# Editing a minibinder against a YceI-like protein

## The starting design

The starting design is a 79-residue, three-helix minibinder. Its target is a lipid/polyisoprenoid-binding YceI-like domain-containing protein from Myxococcota.

Target sequence: MVRPMPRFTQNDAECRVYTFKEGLLSPIAHDLEIAVDRFHVEWDDARTRVEARFEATSLRVIHAMKDGKPSPGALSDRDKKKIESNIQDDVLETKRHRDVVFTSSAIEPEGDGYVIRGALELHGRKRDVQVRVAKEGAKWVATTTLHQPDFGVTPYSAMMGTLRIQPDVRVRVSAPA

Starting binder: SREERRRSARALFELFVKEARRRGIRFSRETLRYLEEAFRAIIRKLPSNPSEEERERIARRLLRELKKYRAFFGPEFFR

In silico complex, binder last:
């Protein structure tokens, strides 16, 4: 039996991942805004189930961020491609773990939005996560924070820990309401 | 001692910069200030004060990391 579900994809929705630098050498490094260029989210009319699939191989560095704002031009296209390769090869190992899959287990109203609990499979590890969904203008915006070690992902670290990427990354998915 | 660690941090920093310069990597004055501070922290993380040979190994390793992951560093800090 097939249950009809609304579907959003990269054609009508956005998925953004934010990484944050830390450490003594962080002033010479960058926070990043990263797109997931291929994904879909399915949501039934009764709000009983949400499923999402993201292709980790479609990660694209959009630009550096400075003080929470885009800093376009701080990274060349060559820099962006190098970062993307490092993320895929060394951090997420996308040759072995191409897909990131979310399956809800509970959807509860919260204010004008929802709190969604479910399992996220990332980097070959499945962990429970919580996603908050709020309305922002004409869009639904889902946000969550992922702790990289929960998924067996070692946050990037260089120069004996004087340059690090924070273990928590922020994810934002926005779609038309 | 703390004085010995400070001397080791300076020696490691100078060796790192010297090896980078030999390979055509130049740092801005601002980056050099951050690196100096970072090498003091690096020395404090070591279980013992490194020998000259250990400092050479550390400097080469860290320079390989810098070159491999240069894109994570801002290009404005190199020149």
């Amino acid at each position: 039996m097939v249950r009809p579900m609304p579907r959003f994809t990269q054609n009508d929705a956005e998925c953004r991942v934010y990484t944050f630098k830390e450490g003594l050498l962080s002033p010479i490094a960058h926070d990043l805004e990263i797109a997931v260029d291929r994904f879909h989210v399915e949501w039934d009319d009764a709000r009983t189930r949400v499923e999402a699939r993201f292709e980790a191989t479609s990660l694209r560095v959009i630009h550096a961020m400075k003080d929470g704002k885009p800093s376009p031009g701080a990274l060349s296209d060559r820099d962006k491609k190098k970062i993307e390769s490092n993320i895929q090869d060394d951090v997420l190992e996308t040759k072995r773990h191409r897909d990131v899959v979310f399956t809800s287990s509970a959807i509860e109203p919260e204010g004008d939005g929802y709190v969604i609990r479910g399992a996220l499979e990332l980097h070959g590890r499945k962990r429970d996560v919580q996603v908050r969904v709020a309305k922002e203008g004409a869009k639904w915006v889902a946000t969550t924070t992922l702790h990289q070690p929960d998924f067996g992902v070692t946050p990037y670290s260089a120069m004996m820990g004087t340059l690090r990427i924070q273990p928590d990354v922020r994810v934002r998915v926005s779609a038309p309401a | 001692s703390r004085e010995e660690r400070r001397r080791s941090a300076r020696a490691l920093f100078e060796l790192f910069v010297k090896e980078a310069r030999r390979r055509g990597i130049r740092f801005s004055r601002e980056t050099l200030r951050y690196l100096e501070e970072a090498f003091r922290a690096i020395i404090r993380k070591l279980p013992s004060n490194p020998s000259e040979e250990e400092r050479e190994r550390i400097a080469r390793r860290l320079l390989r990391e810098l070159k491999k992951y240069r894109a994570f560093f801002g290009p404005e800090f190199f020149r």

Every structure and outcome here is a computed prediction, and nothing has been measured.

Binder helix 2 lies against a hydrophobic target loop carrying L24, L25, P27 and I28. Helices 2 and 3 both reach a second target loop at M159 and M160. Helix 3 continues past target Y156 to the target helix bearing I83 and N86, and the binder's tail returns to target I28. Each mutant is built on, and compared with, the best design so far, called the template.

## E65Y and F72Y

Following E65Y and F72Y, predicted binding is greatly reduced. In the template, E65 hydrogen-bonds to the backbone of target M159, and F72 rests against target I83, N86 and Y156. The mutant cannot be placed reliably, so its contacts offer no explanation.

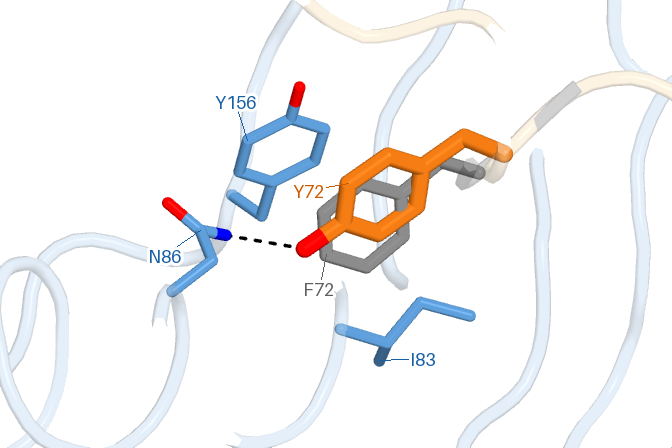
F72Y, with the old side chain gray, the new one orange, and target I83, N86 and Y156 blue. Dashes in these pictures mark polar contacts in a single prediction; the text follows the consensus of the predictions, so the two can differ.

## Y69H

The Y69H mutant's modelled affinity appears higher than the template's. Tyrosine touches target N86 and Y156 and hydrogen-bonds to target D90. Histidine instead hydrogen-bonds to target Y156 and touches target A158, while binder R61 and E65 gain contacts with target M160. The smaller ring may let helix 3 settle against this loop, outweighing hydrogen bonds lost at binder K45 and G74. Y69H is carried forward.

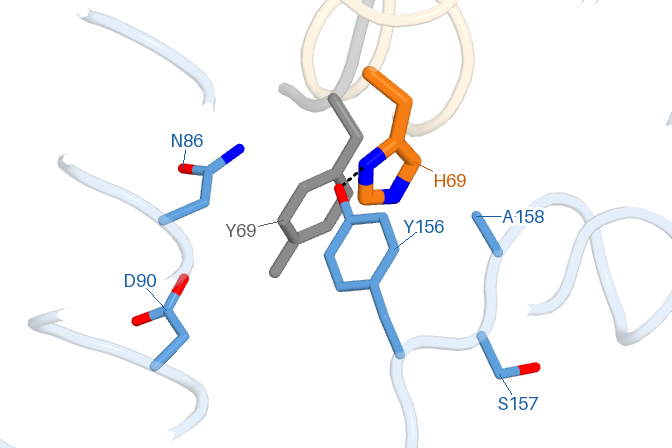
Y69H beside target N86, D90, Y156 and A158.

## A38I, L66A and F72Y

The binder with A38I, L66A and F72Y is a much weaker predicted hit. In the template, A38 sits against target L25 and T162, L66 grazes target M159, and F72 meets target Y156. No dependable pose emerges. Both mutants containing F72Y have now fared badly, but neither isolates it.

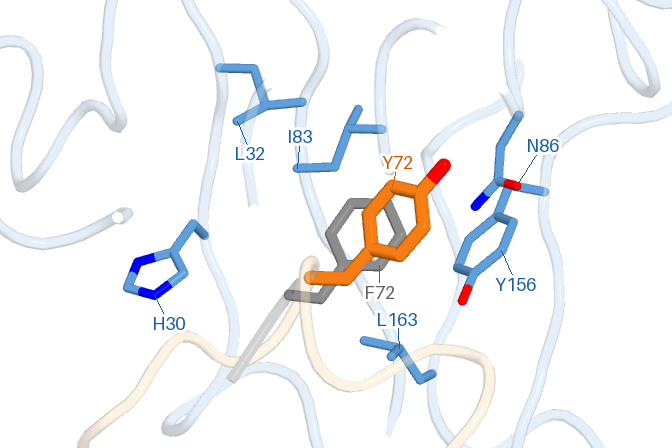
F72Y among target H30, L32, I83, N86, Y156 and L163.

## F73S

Were the binder to take on F73S, the expected result would be weaker binding. Phenylalanine lies against target I28 and L163, whereas serine only brushes target I28, H30 and L75. Other contacts shift too, but the likely cause is that a small polar group cannot cover this hydrophobic patch.

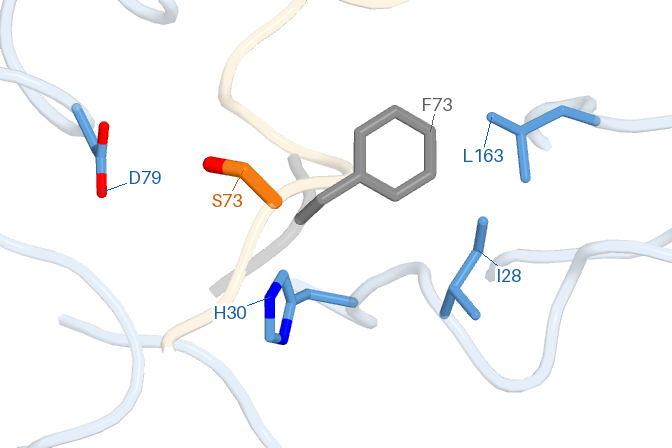
F73S near target I28, H30 and L163.

## A38F, E76H and F77V

Per the model, A38F with E76H and F77V probably lowers affinity. F38 adds contacts with target L24 and M159, yet binder L35 loses target L25 and binder I42 loses target T162. Binder H76 remains peripheral, and V77 keeps target I28. The bulky ring may displace its neighbours on helix 2, although its effect is not isolated.

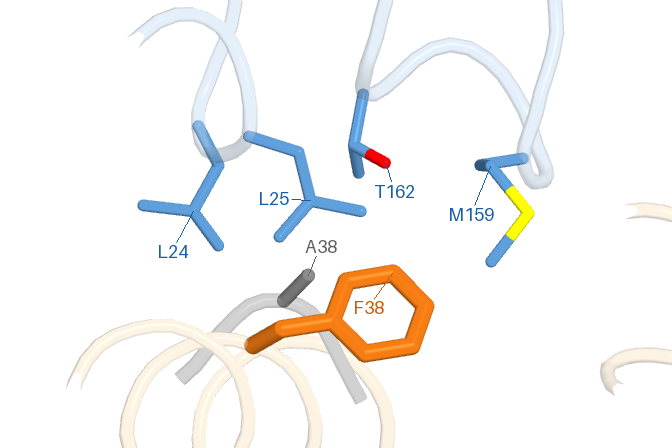
A38F against target L24, L25, M159 and T162.

## A38T, R61V and E65D

For A38T, R61V and E65D, the model expects binding to fall sharply. T38 keeps alanine's partners, but V61 loses target M160, and D65 hydrogen-bonds to the target backbone at M159 but no longer at M160. Shorter side chains may loosen the hold on this loop, though threonine's added bulk could also matter.

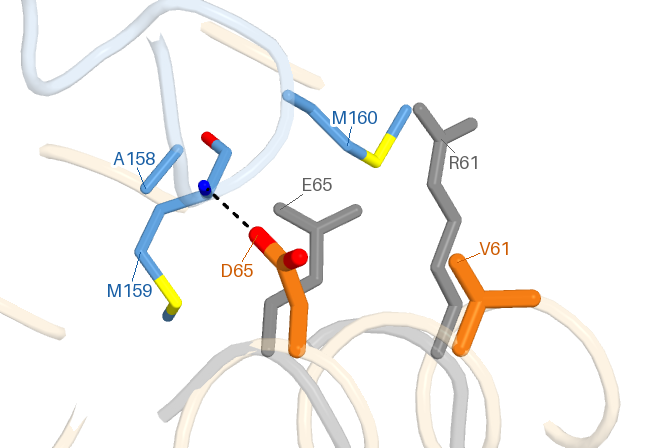
E65D and R61V beside target A158, M159 and M160.

## E65V, H69Q and F77Y

Following E65V, H69Q and F77Y, computed binding is greatly reduced. Valine's side chain cannot hydrogen-bond, so the bonds to the backbone of target M159 and M160 disappear. Q69 bonds to target N86 and Y156 but leaves target A158, and Y77 bonds to the backbone of target P27. The new bonds apparently cannot offset the losses along helix 3.

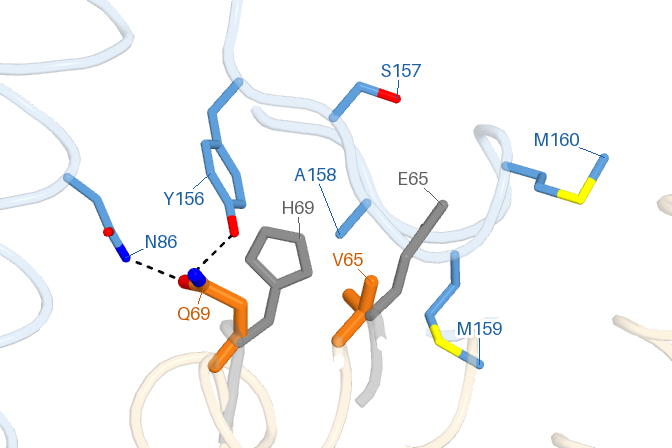
H69Q and E65V with target N86, Y156, A158, M159 and M160.

## P75I and F77W

With P75I and F77W, predicted affinity seems about the same as the template's. I75 gains contact with target I28 as W77 loses it, so the edits may offset each other. Neither is kept.

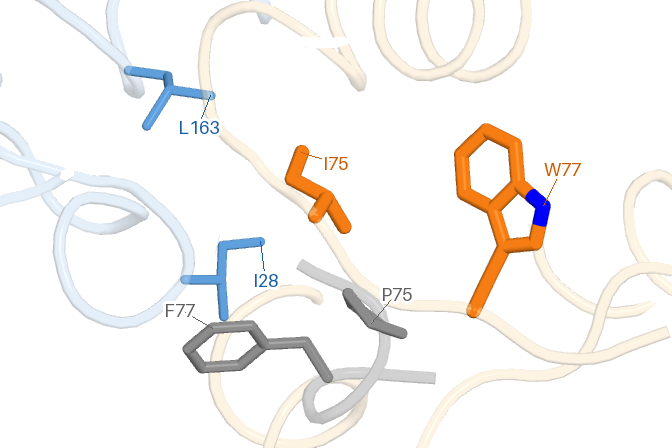
P75I and F77W near target I28 and L163, with the old binder overlaid on the new pose.

## L66V and F77K

The binder with L66V and F77K is a comparable predicted hit, and the template stands. V66 meets target M159 more fully, and K77 still touches target I28, perhaps through its hydrocarbon stem. An aromatic ring seems dispensable at binder position 77.

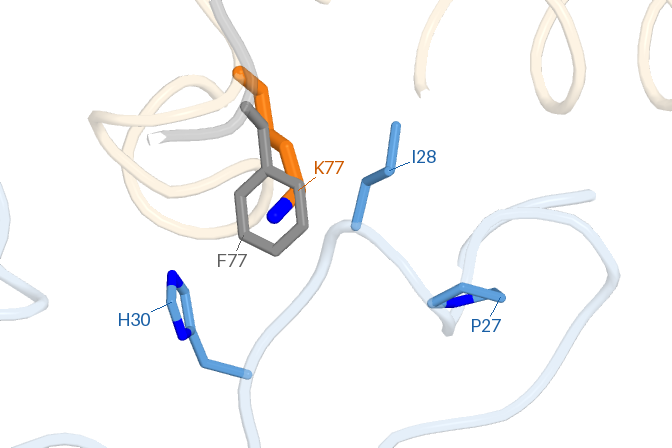
F77K beside target P27, I28 and H30.

## H69N

Were the binder to take on H69N, modelled binding would hardly change. Asparagine loses contact with target A158 but keeps the hydrogen bond to target Y156, suggesting that this bond matters more than the ring. The template retains histidine.

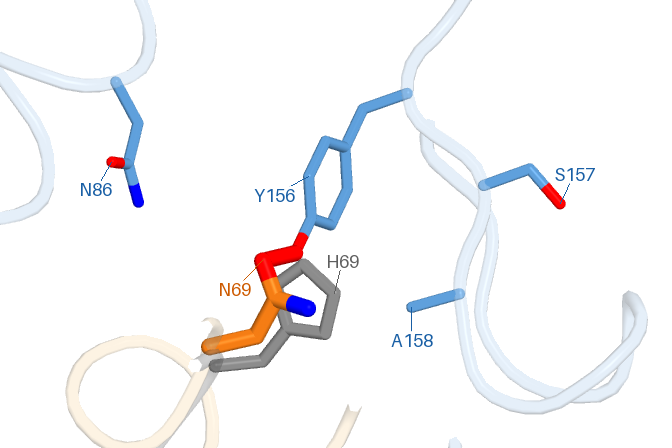
H69N with target N86, Y156 and A158.

## Y34M, E37M and E65Q

Per the model, Y34M with E37M and E65Q probably lowers affinity severely. In the template, Y34 covers target P27 and I28, E37 skims target L24, and E65 bonds to the backbone of target M159 and M160. The mutant's placement is too uncertain to reveal which change matters.

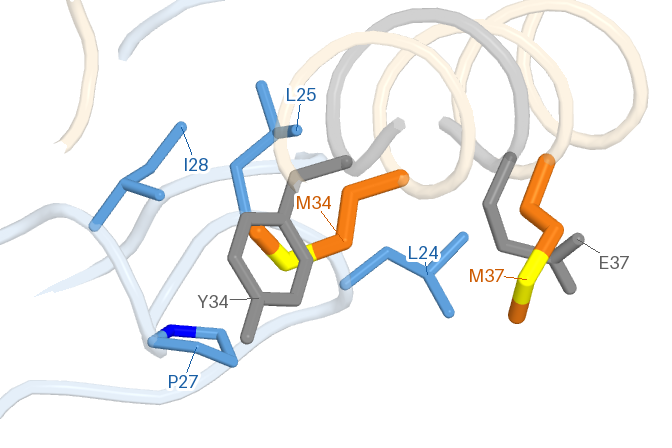
Y34M and E37M near target L24, L25, P27 and I28.

## F73S and F77L

For F73S and F77L, the model expects binding to fall. Both phenylalanines rest on target I28, which their replacements scarcely reach, and S73 also loses target L163. As with F73S alone, reduced hydrophobic cover is the likely explanation.

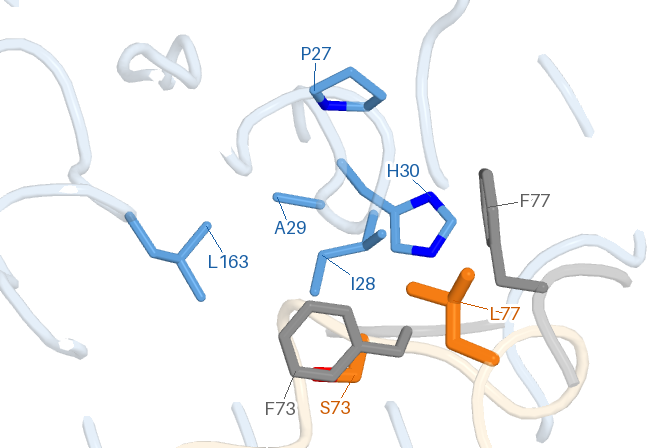
F73S and F77L around target I28, H30 and L163.

## R10E and H69Y

Following R10E and H69Y, predicted binding is reduced. Binder position 10 has no stable target contact before or after. The restored tyrosine touches target N86 and Y156 without hydrogen-bonding to either, and binder E65 loses its bond to target M160. This supports a smaller polar residue at 69, though the charge reversal may contribute.

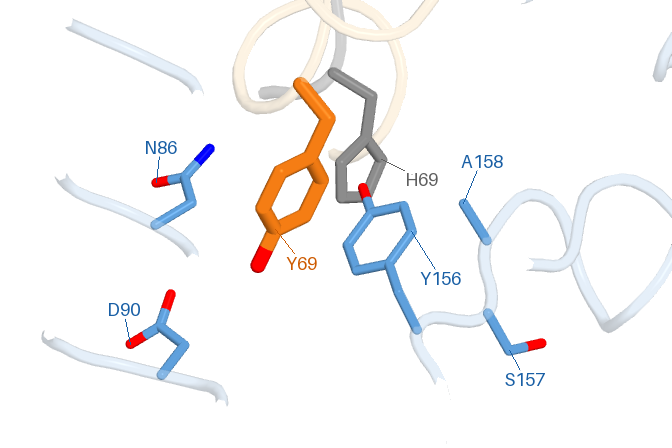
H69Y beside target N86, D90, Y156 and A158.

## F72W and G74K

With F72W and G74K, computed affinity appears higher than the template's. Where F72 meets only target Y156, W72 reaches a pocket of target L32, I83, N86, I87, Y156 and I165, hydrogen-bonding to N86 and Y156. A broad ring bearing an NH plausibly suits this hydrophobic pocket with polar edges.

K74 trades glycine's backbone bond with target H30 for one with target I28 and lies along target I28, A29 and H30, despite the like charge of nearby target K21. The two contributions cannot be separated, and both edits are carried forward.

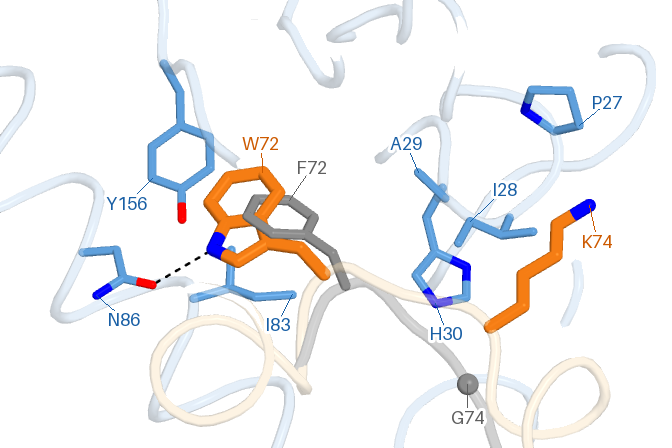
F72W and G74K with target I28, A29, H30, I83, N86 and Y156.

## T31Y, E65N and H69N

The binder with T31Y, E65N and H69N is a stronger predicted hit. Each position keeps its partners: Y31 touches target I28, N65 bonds to the backbone of target M159, and N69 bonds to target Y156 and touches target A158. Binder F16 gains target M159, while binder Y34 and L35 lose some packing. These contacts do not clearly explain the gain. All three edits are kept.

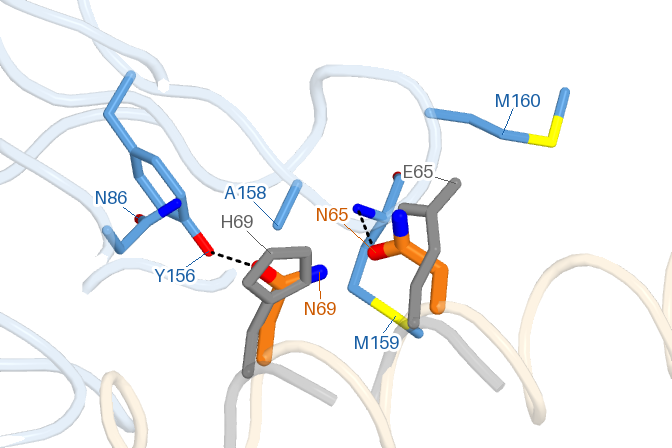
H69N and E65N beside target N86, Y156, A158, M159 and M160.

## The final design

This last mutant is the best overall and is predicted to bind far better than the starting design. Relative to that design, it carries T31Y, E65N, Y69N, F72W and G74K.

Final binder: SREERRRSARALFELFVKEARRRGIRFSREYLRYLEEAFRAIIRKLPSNPSEEERERIARRLLRNLKKNRAWFKPEFFR

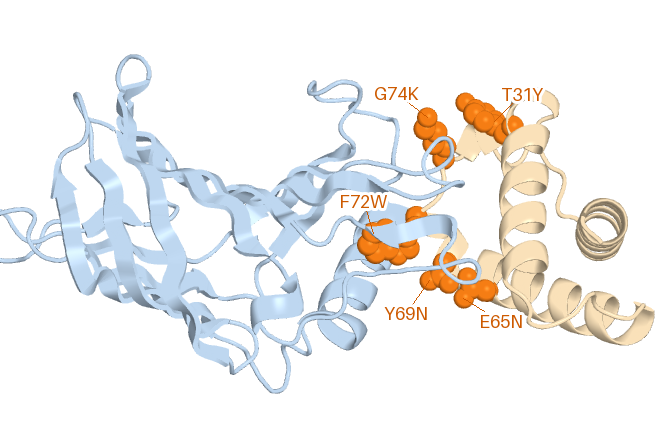
The final complex, with the target pale blue, the binder pale orange and side chains that differ from the start as orange spheres.

## What this target wants

The predictions favor hydrophobic cover of the two target loops, together with a filled pocket beside target Y156. Binder W72 occupies that pocket, and its predicted benefit comes paired with K74. Binder F73 covers target I28 and L163, with Y31 and Y34 alongside on target I28 and P27. Binder F16, I42, R61, L62 and L66 surround target M159 and M160.

On helix 3, the predictions favor compact hydrogen-bonding side chains: histidine or asparagine at 69 for target Y156. At binder position 65, glutamate or asparagine engages the backbone of target M159. That bond alone is no guarantee, since the aspartate mutant keeps it and fares badly.

The clearest binder residues to avoid are serine at 73 and tyrosine at 69. Anything larger than alanine at 38, tyrosine at 72, and tyrosine, aspartate, valine or glutamine at 65 are also suspect, although these are seen only alongside other edits. Binder position 77 appears comparatively tolerant.